# A nanobody against a cofactor biosynthesis protein from Hippea

The starting design is a 122-residue nanobody that sits on its target mainly through the CDR3 loop. The target is a dinitrogenase iron-molybdenum cofactor biosynthesis protein from Hippea, or possibly one domain of it.

Target sequence: MIRVAMPIEDDRLCEHFGHAPKFAFFDIEDGKVTSTQIEPSPEHYEGSFPQWIKEKGADAVIVAGIGPKAKELFESFGIKVISNAIPKDARELIEDFIANRLDLSYQEVCDHEHHHGHHH

Starting nanobody: QVQLQESGGGLVQAGGSLRLSCAASGNISSSDAMGWYRQAPGKERELVAGITGDGSTYYADSVKGRFTISRDNAKNTVYLQMNSLKPEDTAVYYCAVFRLGFINRFFPPSYWGQGTQVTVSS

Co-folded model of the target and the binder:
Amino acid sequence: MIRVAMPIEDDRLCEHFGHAPKFAFFDIEDGKVTSTQIEPSPEHYEGSFPQWIKEKGADAVIVAGIGPKAKELFESFGIKVISNAIPKDARELIEDFIANRLDLSYQEVCDHEHHHGHHH
Amino acid sequence: QVQLQESGGGLVQAGGSLRLSCAASGNISSSDAMGWYRQAPGKERELVAGITGDGSTYYADSVKGRFTISRDNAKNTVYLQMNSLKPEDTAVYYCAVFRLGFINRFFPPSYWGQGTQVTVSS
């Protein structure tokens, strides 16, 4: 069995990992999803989401956009980060993952927010 | 544990065909997925084809339409029929087992075979 986490809003993959109101946890056994658990995100502060996901026993996380600090934490925990997934229905994404057809061509269109951080 | 024994490799001329076999023994389940990787000289191993316990298949784009994977669950054996072979198909071919029951490029297989050489001459 492996457990895969996804940041979600309205059953869809969030564009931004750190802004997700909820996470879906999919348990996969024998090539099938055997459990789906949806949980509200914990209080957000630096490192809180990766630590919480580790405590939930996730083996991988599928995201669209993710910051370098969060990615580094996941890697230090031995949790595989699968980034640049297309923001769409989470159930479709987990089936694409199982079928080895996951599309990782997403590019975050909000790069502009980083360029304007100097006045905040 | 699981032991994997490949056979059927060899030398063949371009345009020819080979059929690889891999017999699995030990603690293996019909729900395990099986597949083939290949490693060309100086390159990393790449997933070529895979098949789940229920018969769902995966093929790399480079082999679609030329290679066919199949399995015999009664014998715990997976086959790779390789047609229209090209010199770039030259590699060591490795059988693999996936305990997760699916073929996925993000997680390595659980067990590897010893490999069998396939050489395609021009």

Numbering is sequential along each chain, with no antibody scheme. All structures and binding changes here are a model's predictions, not experimental observations.

The nanobody's Phe102, Phe106 and Phe107 surround target Phe97, a helix residue beside a hydrophobic patch of strand residues. Nanobody Leu100 makes backbone hydrogen bonds with target Asp30 and Gly31, while nanobody Tyr58 and Arg105 meet target Asn100. Each round applies swaps to the parent sequence, the best nanobody so far.

## CDR1 and the middle of CDR3

Round 1 puts arginine in place of Ser31, which hydrogen-bonds to target Asp30, and methionine in place of Asn104, which touches target Phe97 and bonds to its backbone. Predicted target engagement is greatly reduced, and the model finds no reliable pose. Arginine may be too long for the serine's spot, and methionine cannot replace asparagine's hydrogen bond.

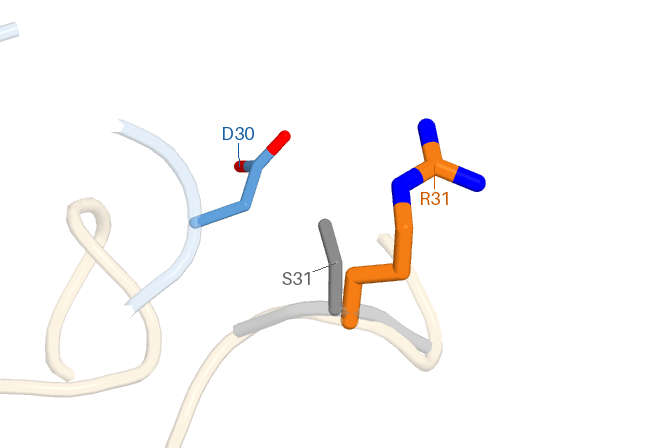
Arginine in place of Ser31 near target Asp30, overlaid on the parent's pose, with the old side chain gray, the new one orange and target residues blue. In every panel, a dashed line is a polar contact in that particular model; the text goes by what most predictions agree on, which may be fewer bonds.

## The aromatic pair and its neighbors

Round 2 puts tyrosine in place of both Phe106 and Phe107. The first touches target Ile82, Phe97 and Leu104 and bonds through its backbone to target Lys80; the second touches target Ile2, Ala60 and Phe97. As a result, predicted affinity increases, and this becomes the parent sequence.

Tyr106 keeps the hydrophobic contacts and trades the Lys80 bond for hydrogen bonds to the backbone of target Asn100, Arg101 and Leu102. Tyr107 now lies against target Ile2, Asp59, Ala60 and Lys80. Tyrosine plausibly suits a greasy patch with a polar rim, though the swaps are not tested separately.

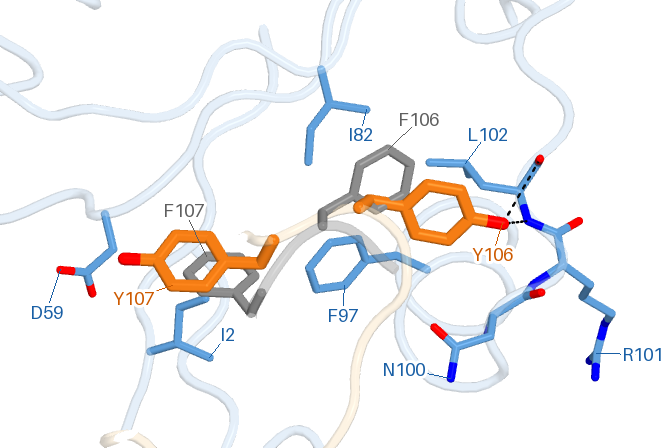
Tyrosines in place of Phe106 and Phe107, with target Ile2, Asp59, Ile82, Phe97 and Asn100 to Leu102.

Round 3 tries phenylalanine in place of Tyr58 (against target Asn100) and of Leu100 (against target Ile2), plus histidine in place of Tyr106 (bonded to the target's Asn100 loop). This binder is predicted to bind far more weakly than the parent, with no dependable placement. Histidine may be too short to span both patch and loop.

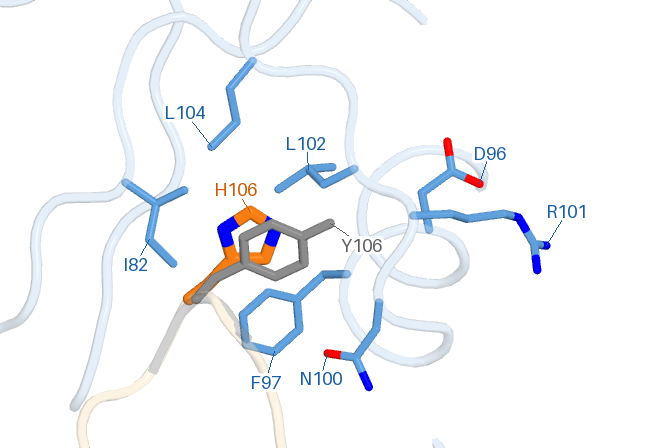
Histidine in place of Tyr106, overlaid on the parent's pose, near target Ile82, Phe97 and Asn100.

Round 4 puts glycine in place of Asn104, threonine in place of Tyr106 and methionine in place of Tyr107. The old residues reach target Phe97 and Asn100, Ile82, and Ile2 and Lys80, respectively. With the parent as baseline, the swaps sharply lower predicted affinity. The pose is unresolved, perhaps because both rings and a hydrogen-bonding amide disappear together.

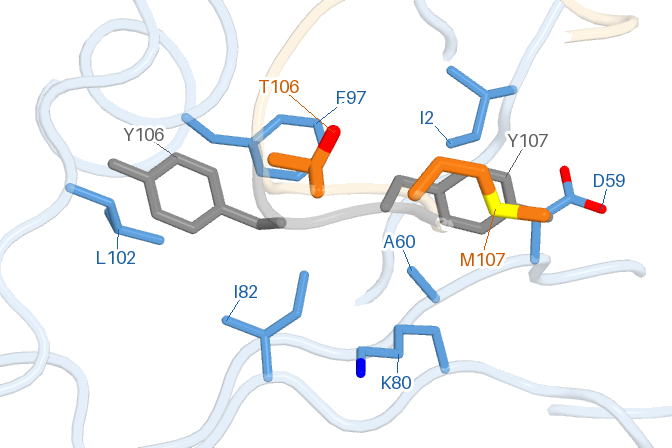
Threonine and methionine in place of Tyr106 and Tyr107, overlaid on the parent's pose, near target Ile2, Lys80, Ile82 and Phe97.

Round 5 puts lysine in place of Arg105, which bonds to target Asn100, and phenylalanine in place of both Tyr106 and Tyr107, which reach the target's Asn100 loop and Lys80, respectively. The modelled complex seems more loosely bound. Lys105 keeps only a bond from its backbone, and Phe106 resumes its starting contacts, without the loop hydrogen bonds. This supports a role for the hydroxyls, although lysine may contribute to the loss.

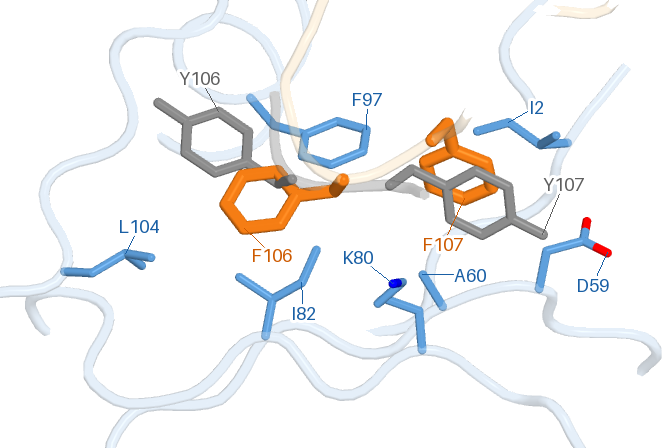
Phenylalanines in place of Tyr106 and Tyr107, with target Ile2, Lys80, Ile82, Phe97 and Leu104.

Round 6 brings isoleucine in place of Leu100 (against target Ile2), glycine in place of Tyr106 (against target Ile82 and Phe97) and alanine in place of Pro108 (against target Lys80). Per the model, these swaps probably lower affinity a great deal, and no trustworthy pose emerges. Glycine would leave the patch uncovered, and losing proline may loosen CDR3.

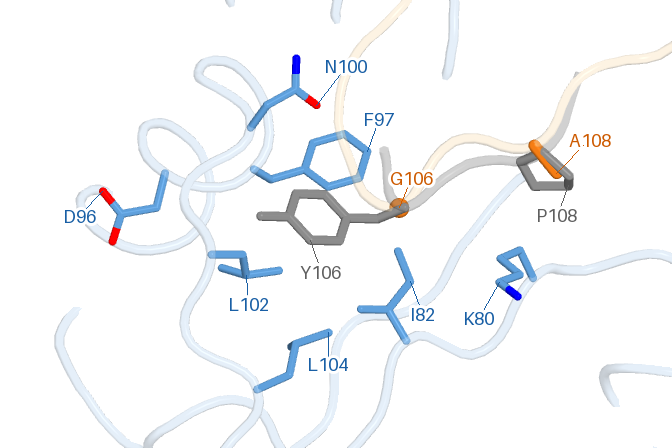
Glycine in place of Tyr106 and alanine in place of Pro108, overlaid on the parent's pose, near target Lys80, Ile82 and Phe97.

Round 7 puts isoleucine in place of both Leu100 and Phe102, each touching target Ile2, and phenylalanine in place of Tyr106, bonded to the target's Asn100 loop. Predicted engagement falls far below the parent's, and the placement is uncertain. Phenylalanine at 106 is compatible with a defined pose in round 5, so the isoleucines may add to the cost.

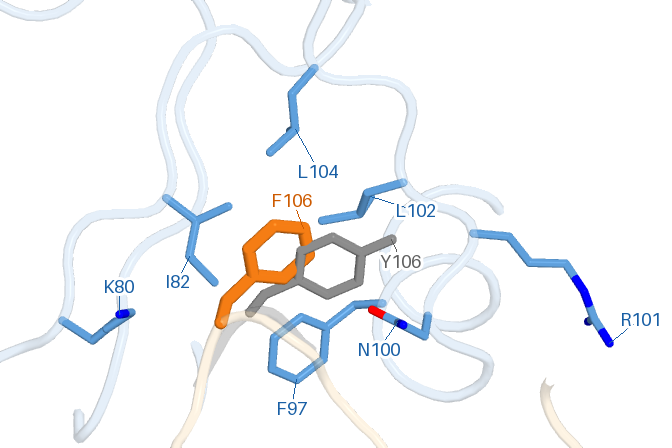
Phenylalanine in place of Tyr106, with target Lys80, Ile82, Phe97 and Asn100.

## Around the target's helix end

Round 8 puts glycine in place of Asn104, which bonds to target Phe97 and Asn100, and asparagine in place of Arg105, which also bonds to target Asn100. As a result, predicted affinity decreases steeply, leaving no credible pose. Both tyrosines remain, so they are evidently not sufficient. Lost polar contacts or a floppier CDR3 could be responsible.

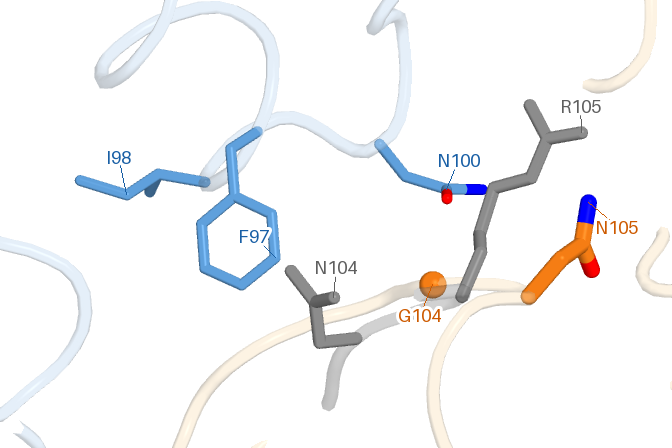
Glycine and asparagine in place of Asn104 and Arg105, with target Phe97, Ile98 and Asn100.

Round 9 tries valine in place of Ile103, serine in place of Asn104 and isoleucine in place of Tyr106. All three old residues hydrogen-bond to target Asn100, Ile103 through its backbone. This binder is expected to bind more weakly than the parent. Val103 and Ser104 only graze the target. Ile106 still touches target Ile82, Leu102 and Leu104, but loses target Phe97 and the loop bonds. The smaller side chains apparently fill the site less well.

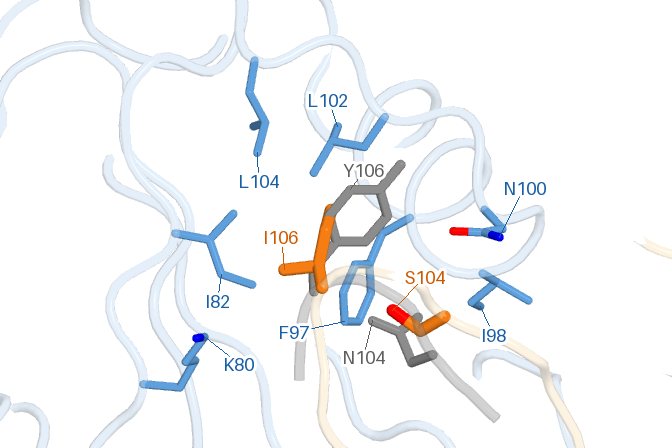
Isoleucine in place of Tyr106 and serine in place of Asn104, with target Ile82, Phe97, Asn100 and Leu104.

## CDR3 across the hydrophobic patch

Round 10 puts threonine in place of Leu100 (against target Ile2), methionine in place of Ile103 (backbone-bonded to target Asn100) and glycine in place of Tyr106 (against target Ile82 and Phe97). Relative to the parent, predicted affinity drops heavily, and the model cannot settle on a pose. As in round 6, removing the ring at 106 is a likely contributor.

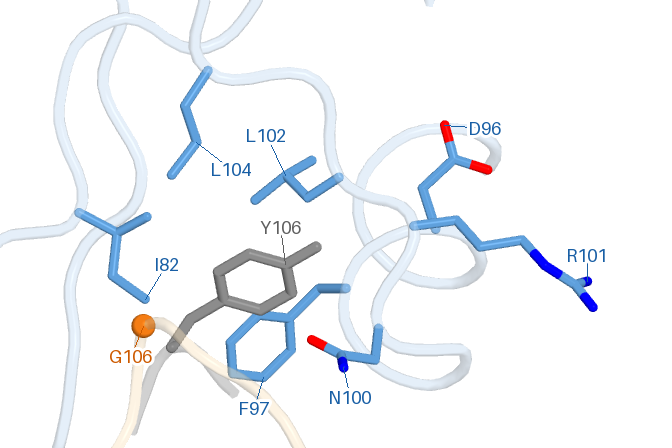
Glycine in place of Tyr106, with target Ile82, Phe97, Asn100 and Leu104.

Round 11 puts leucine in place of Phe102 and alanine in place of Tyr107. Both rings touch target Ile2, and the tyrosine also meets target Asp59, Ala60 and Lys80. The modelled complex seems much more loosely bound, with no clear arrangement. Shrinking both probably uncovers too much of the target's strand surface.

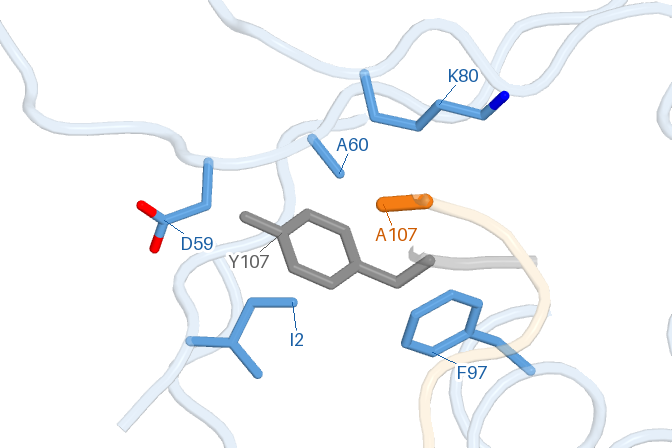
Alanine in place of Tyr107, overlaid on the parent's pose, near target Ile2, Asp59, Ala60 and Lys80.

Round 12 brings tyrosine in place of Asn104, bonded to target Phe97 and Asn100, and arginine in place of Tyr106, which covers target Ile82 and Leu104. Per the model, affinity probably falls a long way, and no pose is convincing. Arginine would bring charge onto a hydrophobic surface, while tyrosine may crowd the helix end.

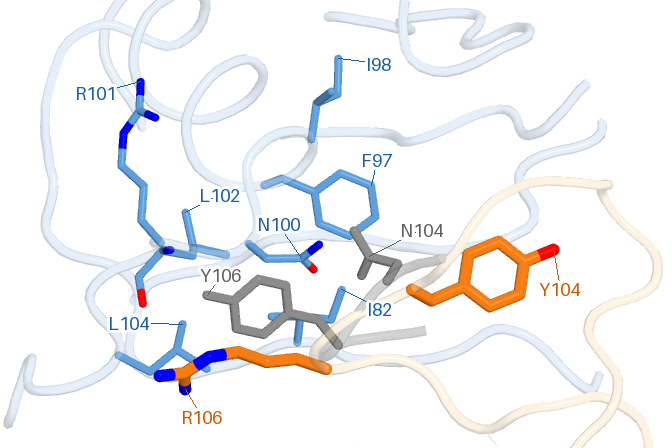
Arginine in place of Tyr106 and tyrosine in place of Asn104, overlaid on the parent's pose, near target Ile82, Phe97 and Asn100.

Round 13 puts isoleucine in place of Leu100 and phenylalanine in place of Tyr107, both touching target Ile2, plus tryptophan in place of Tyr106, bonded to the target's Asn100 loop. Predicted engagement is reduced. Ile100 and Phe107 keep the old contacts, and a salt bridge appears between nanobody Asp54 and target Lys32. Trp106 covers the patch but makes no loop bonds, suggesting that bulk cannot replace a well-placed hydroxyl.

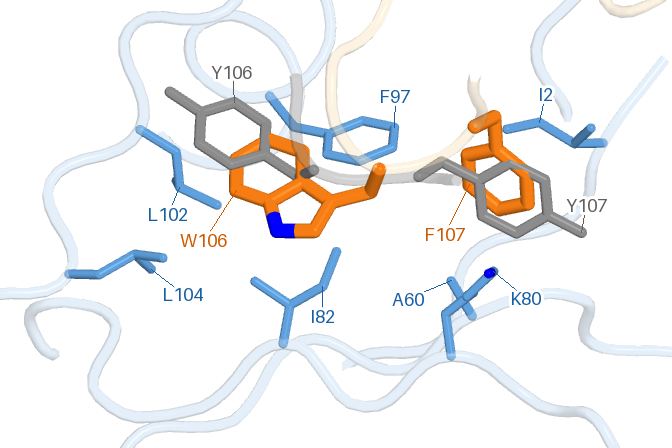
Tryptophan and phenylalanine in place of Tyr106 and Tyr107, with target Ile2, Lys80, Ile82 and Phe97.

## The target's Asn100 loop

Round 14 puts asparagine in place of Tyr58 and glutamate in place of Arg105, both contacting target Asn100, and serine in place of Arg99, which has no steady contact. As a result, predicted affinity increases, and this variant becomes the parent sequence.

Nanobody Asn58 hydrogen-bonds to target Asn100, as Tyr106 still does. Glu105 keeps the bond from its own backbone, and Ser99 brushes target Asp30. Removing two arginines may also suit the target's nearby Arg101 and Lys32, but the contacts do not establish this, and no swap can take sole credit.

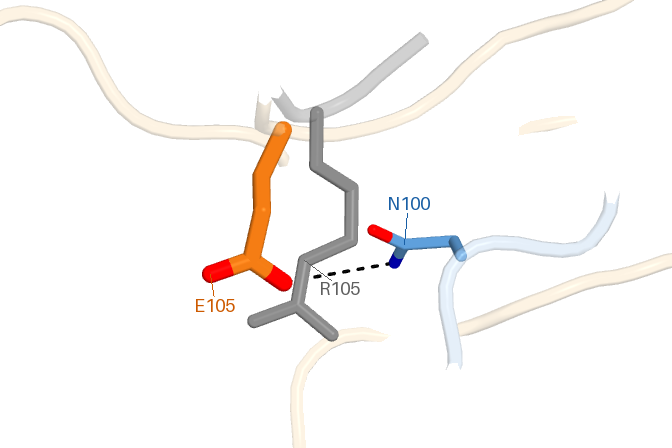
Glutamate in place of Arg105, with target Asn100.

Round 15 tries tryptophan in place of Tyr106, bonded to target Asn100, Arg101 and Leu102, and phenylalanine in place of Tyr107, which spans target Ile2, Asp59, Ala60, Lys80 and Phe97. This binder is predicted to bind far more weakly than the parent. Phe107 keeps those contacts. Trp106 gains a bond from its backbone to target Lys80 but loses the loop bonds, and nanobody Asn58 and Glu105 lose theirs to target Asn100. The larger ring may disturb this whole polar network.

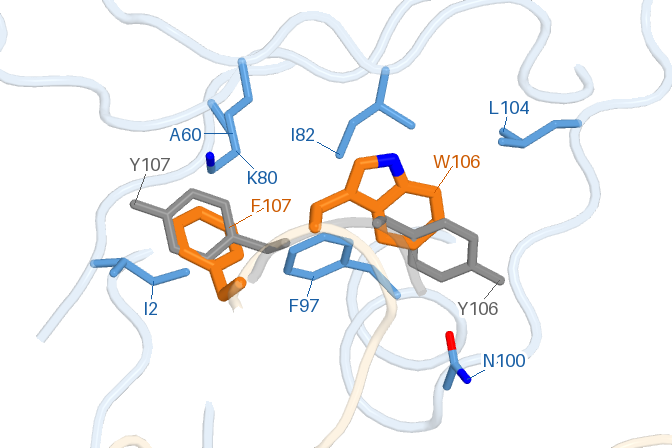
Tryptophan and phenylalanine in place of Tyr106 and Tyr107, with target Ile2, Ile82, Phe97 and Asn100.

## The strand surface around target Ile2

Round 16 puts leucine in place of Phe102 (now against target Ile2, Ile28 and Phe97), phenylalanine in place of Tyr106 (bonded to the target's Asn100 loop) and tryptophan in place of Tyr107 (against target Ile2 and Lys80). Against the parent baseline, predicted affinity falls sharply, and the pose is undetermined. Hydrophobicity alone seems insufficient when ring shapes change and hydroxyls vanish.

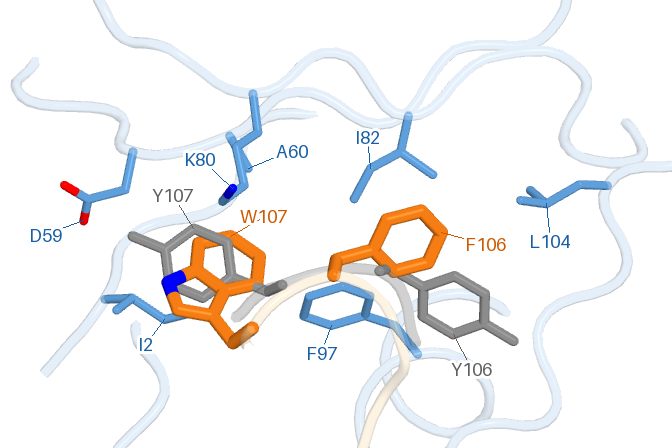
Phenylalanine and tryptophan in place of Tyr106 and Tyr107, with target Ile2, Lys80, Ile82 and Phe97.

Round 17 puts asparagine in place of Phe98, which has no steady contact, and valine in place of Leu100, which touches target Met1 and Ile2 and pairs with the backbone of target Asp30 and Gly31. The modelled complex seems more tightly bound, and both swaps are kept.

Val100 retains the backbone bonds and target Met1 but leaves target Ile2, and Asn98 makes no lasting contact. Nanobody Ser31 regains its bond to target Asp30, and Phe102 reaches target Ile98. CDR3 may seat better, though the swapped residues' own contacts do not explain the gain.

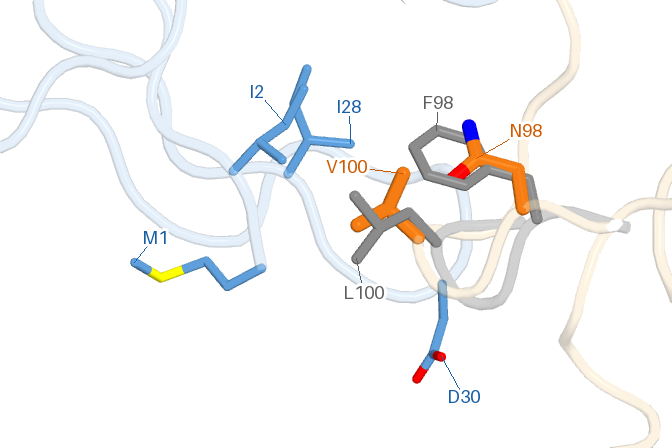
Valine in place of Leu100 and asparagine in place of Phe98, with target Met1, Ile2, Ile28 and Asp30.

## The whole interface

The round 17 design is the best overall, with a confidently modelled interface and far stronger predicted binding than the start. It carries Asn58, Asn98, Ser99, Val100, Glu105, Tyr106 and Tyr107.

Final nanobody: QVQLQESGGGLVQAGGSLRLSCAASGNISSSDAMGWYRQAPGKERELVAGITGDGSTNYADSVKGRFTISRDNAKNTVYLQMNSLKPEDTAVYYCAVNSVGFINEYYPPSYWGQGTQVTVSS

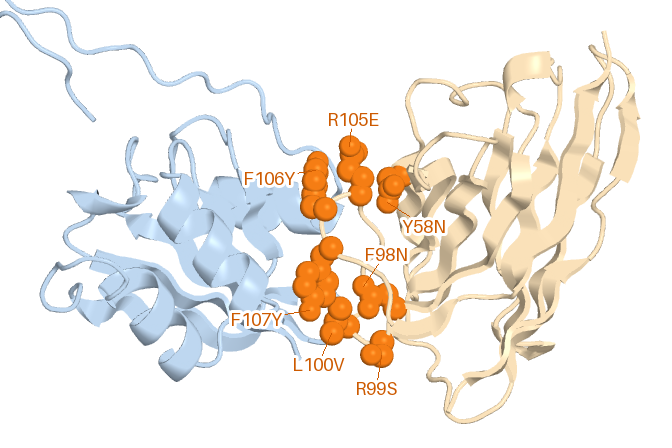
The final complex, with the target pale blue, the nanobody pale orange and side chains that differ from the start as orange spheres.

The predictions favor aromatic cover around target Phe97, edged with hydrogen bonds. At nanobody position 106 they favor tyrosine, which covers target Ile82, Phe97 and Leu104 while bonding to the neighboring loop's backbone. Nanobody Tyr107 and Phe102 complete the cover over target Ile2.

Around target Asn100, the favored nanobody residues are polar: asparagine at 58 and 104, and glutamate at 105. At the target's Asp30 loop, the model favors nanobody Ser31 and a compact hydrophobic residue at 100 that preserves the backbone pairing.

The predictions argue against shrinking the rings at 102, 106 and 107, placing tryptophan or a charge at 106, and replacing Asn104. Because every swap is tested alongside others, these preferences are inferences from combinations.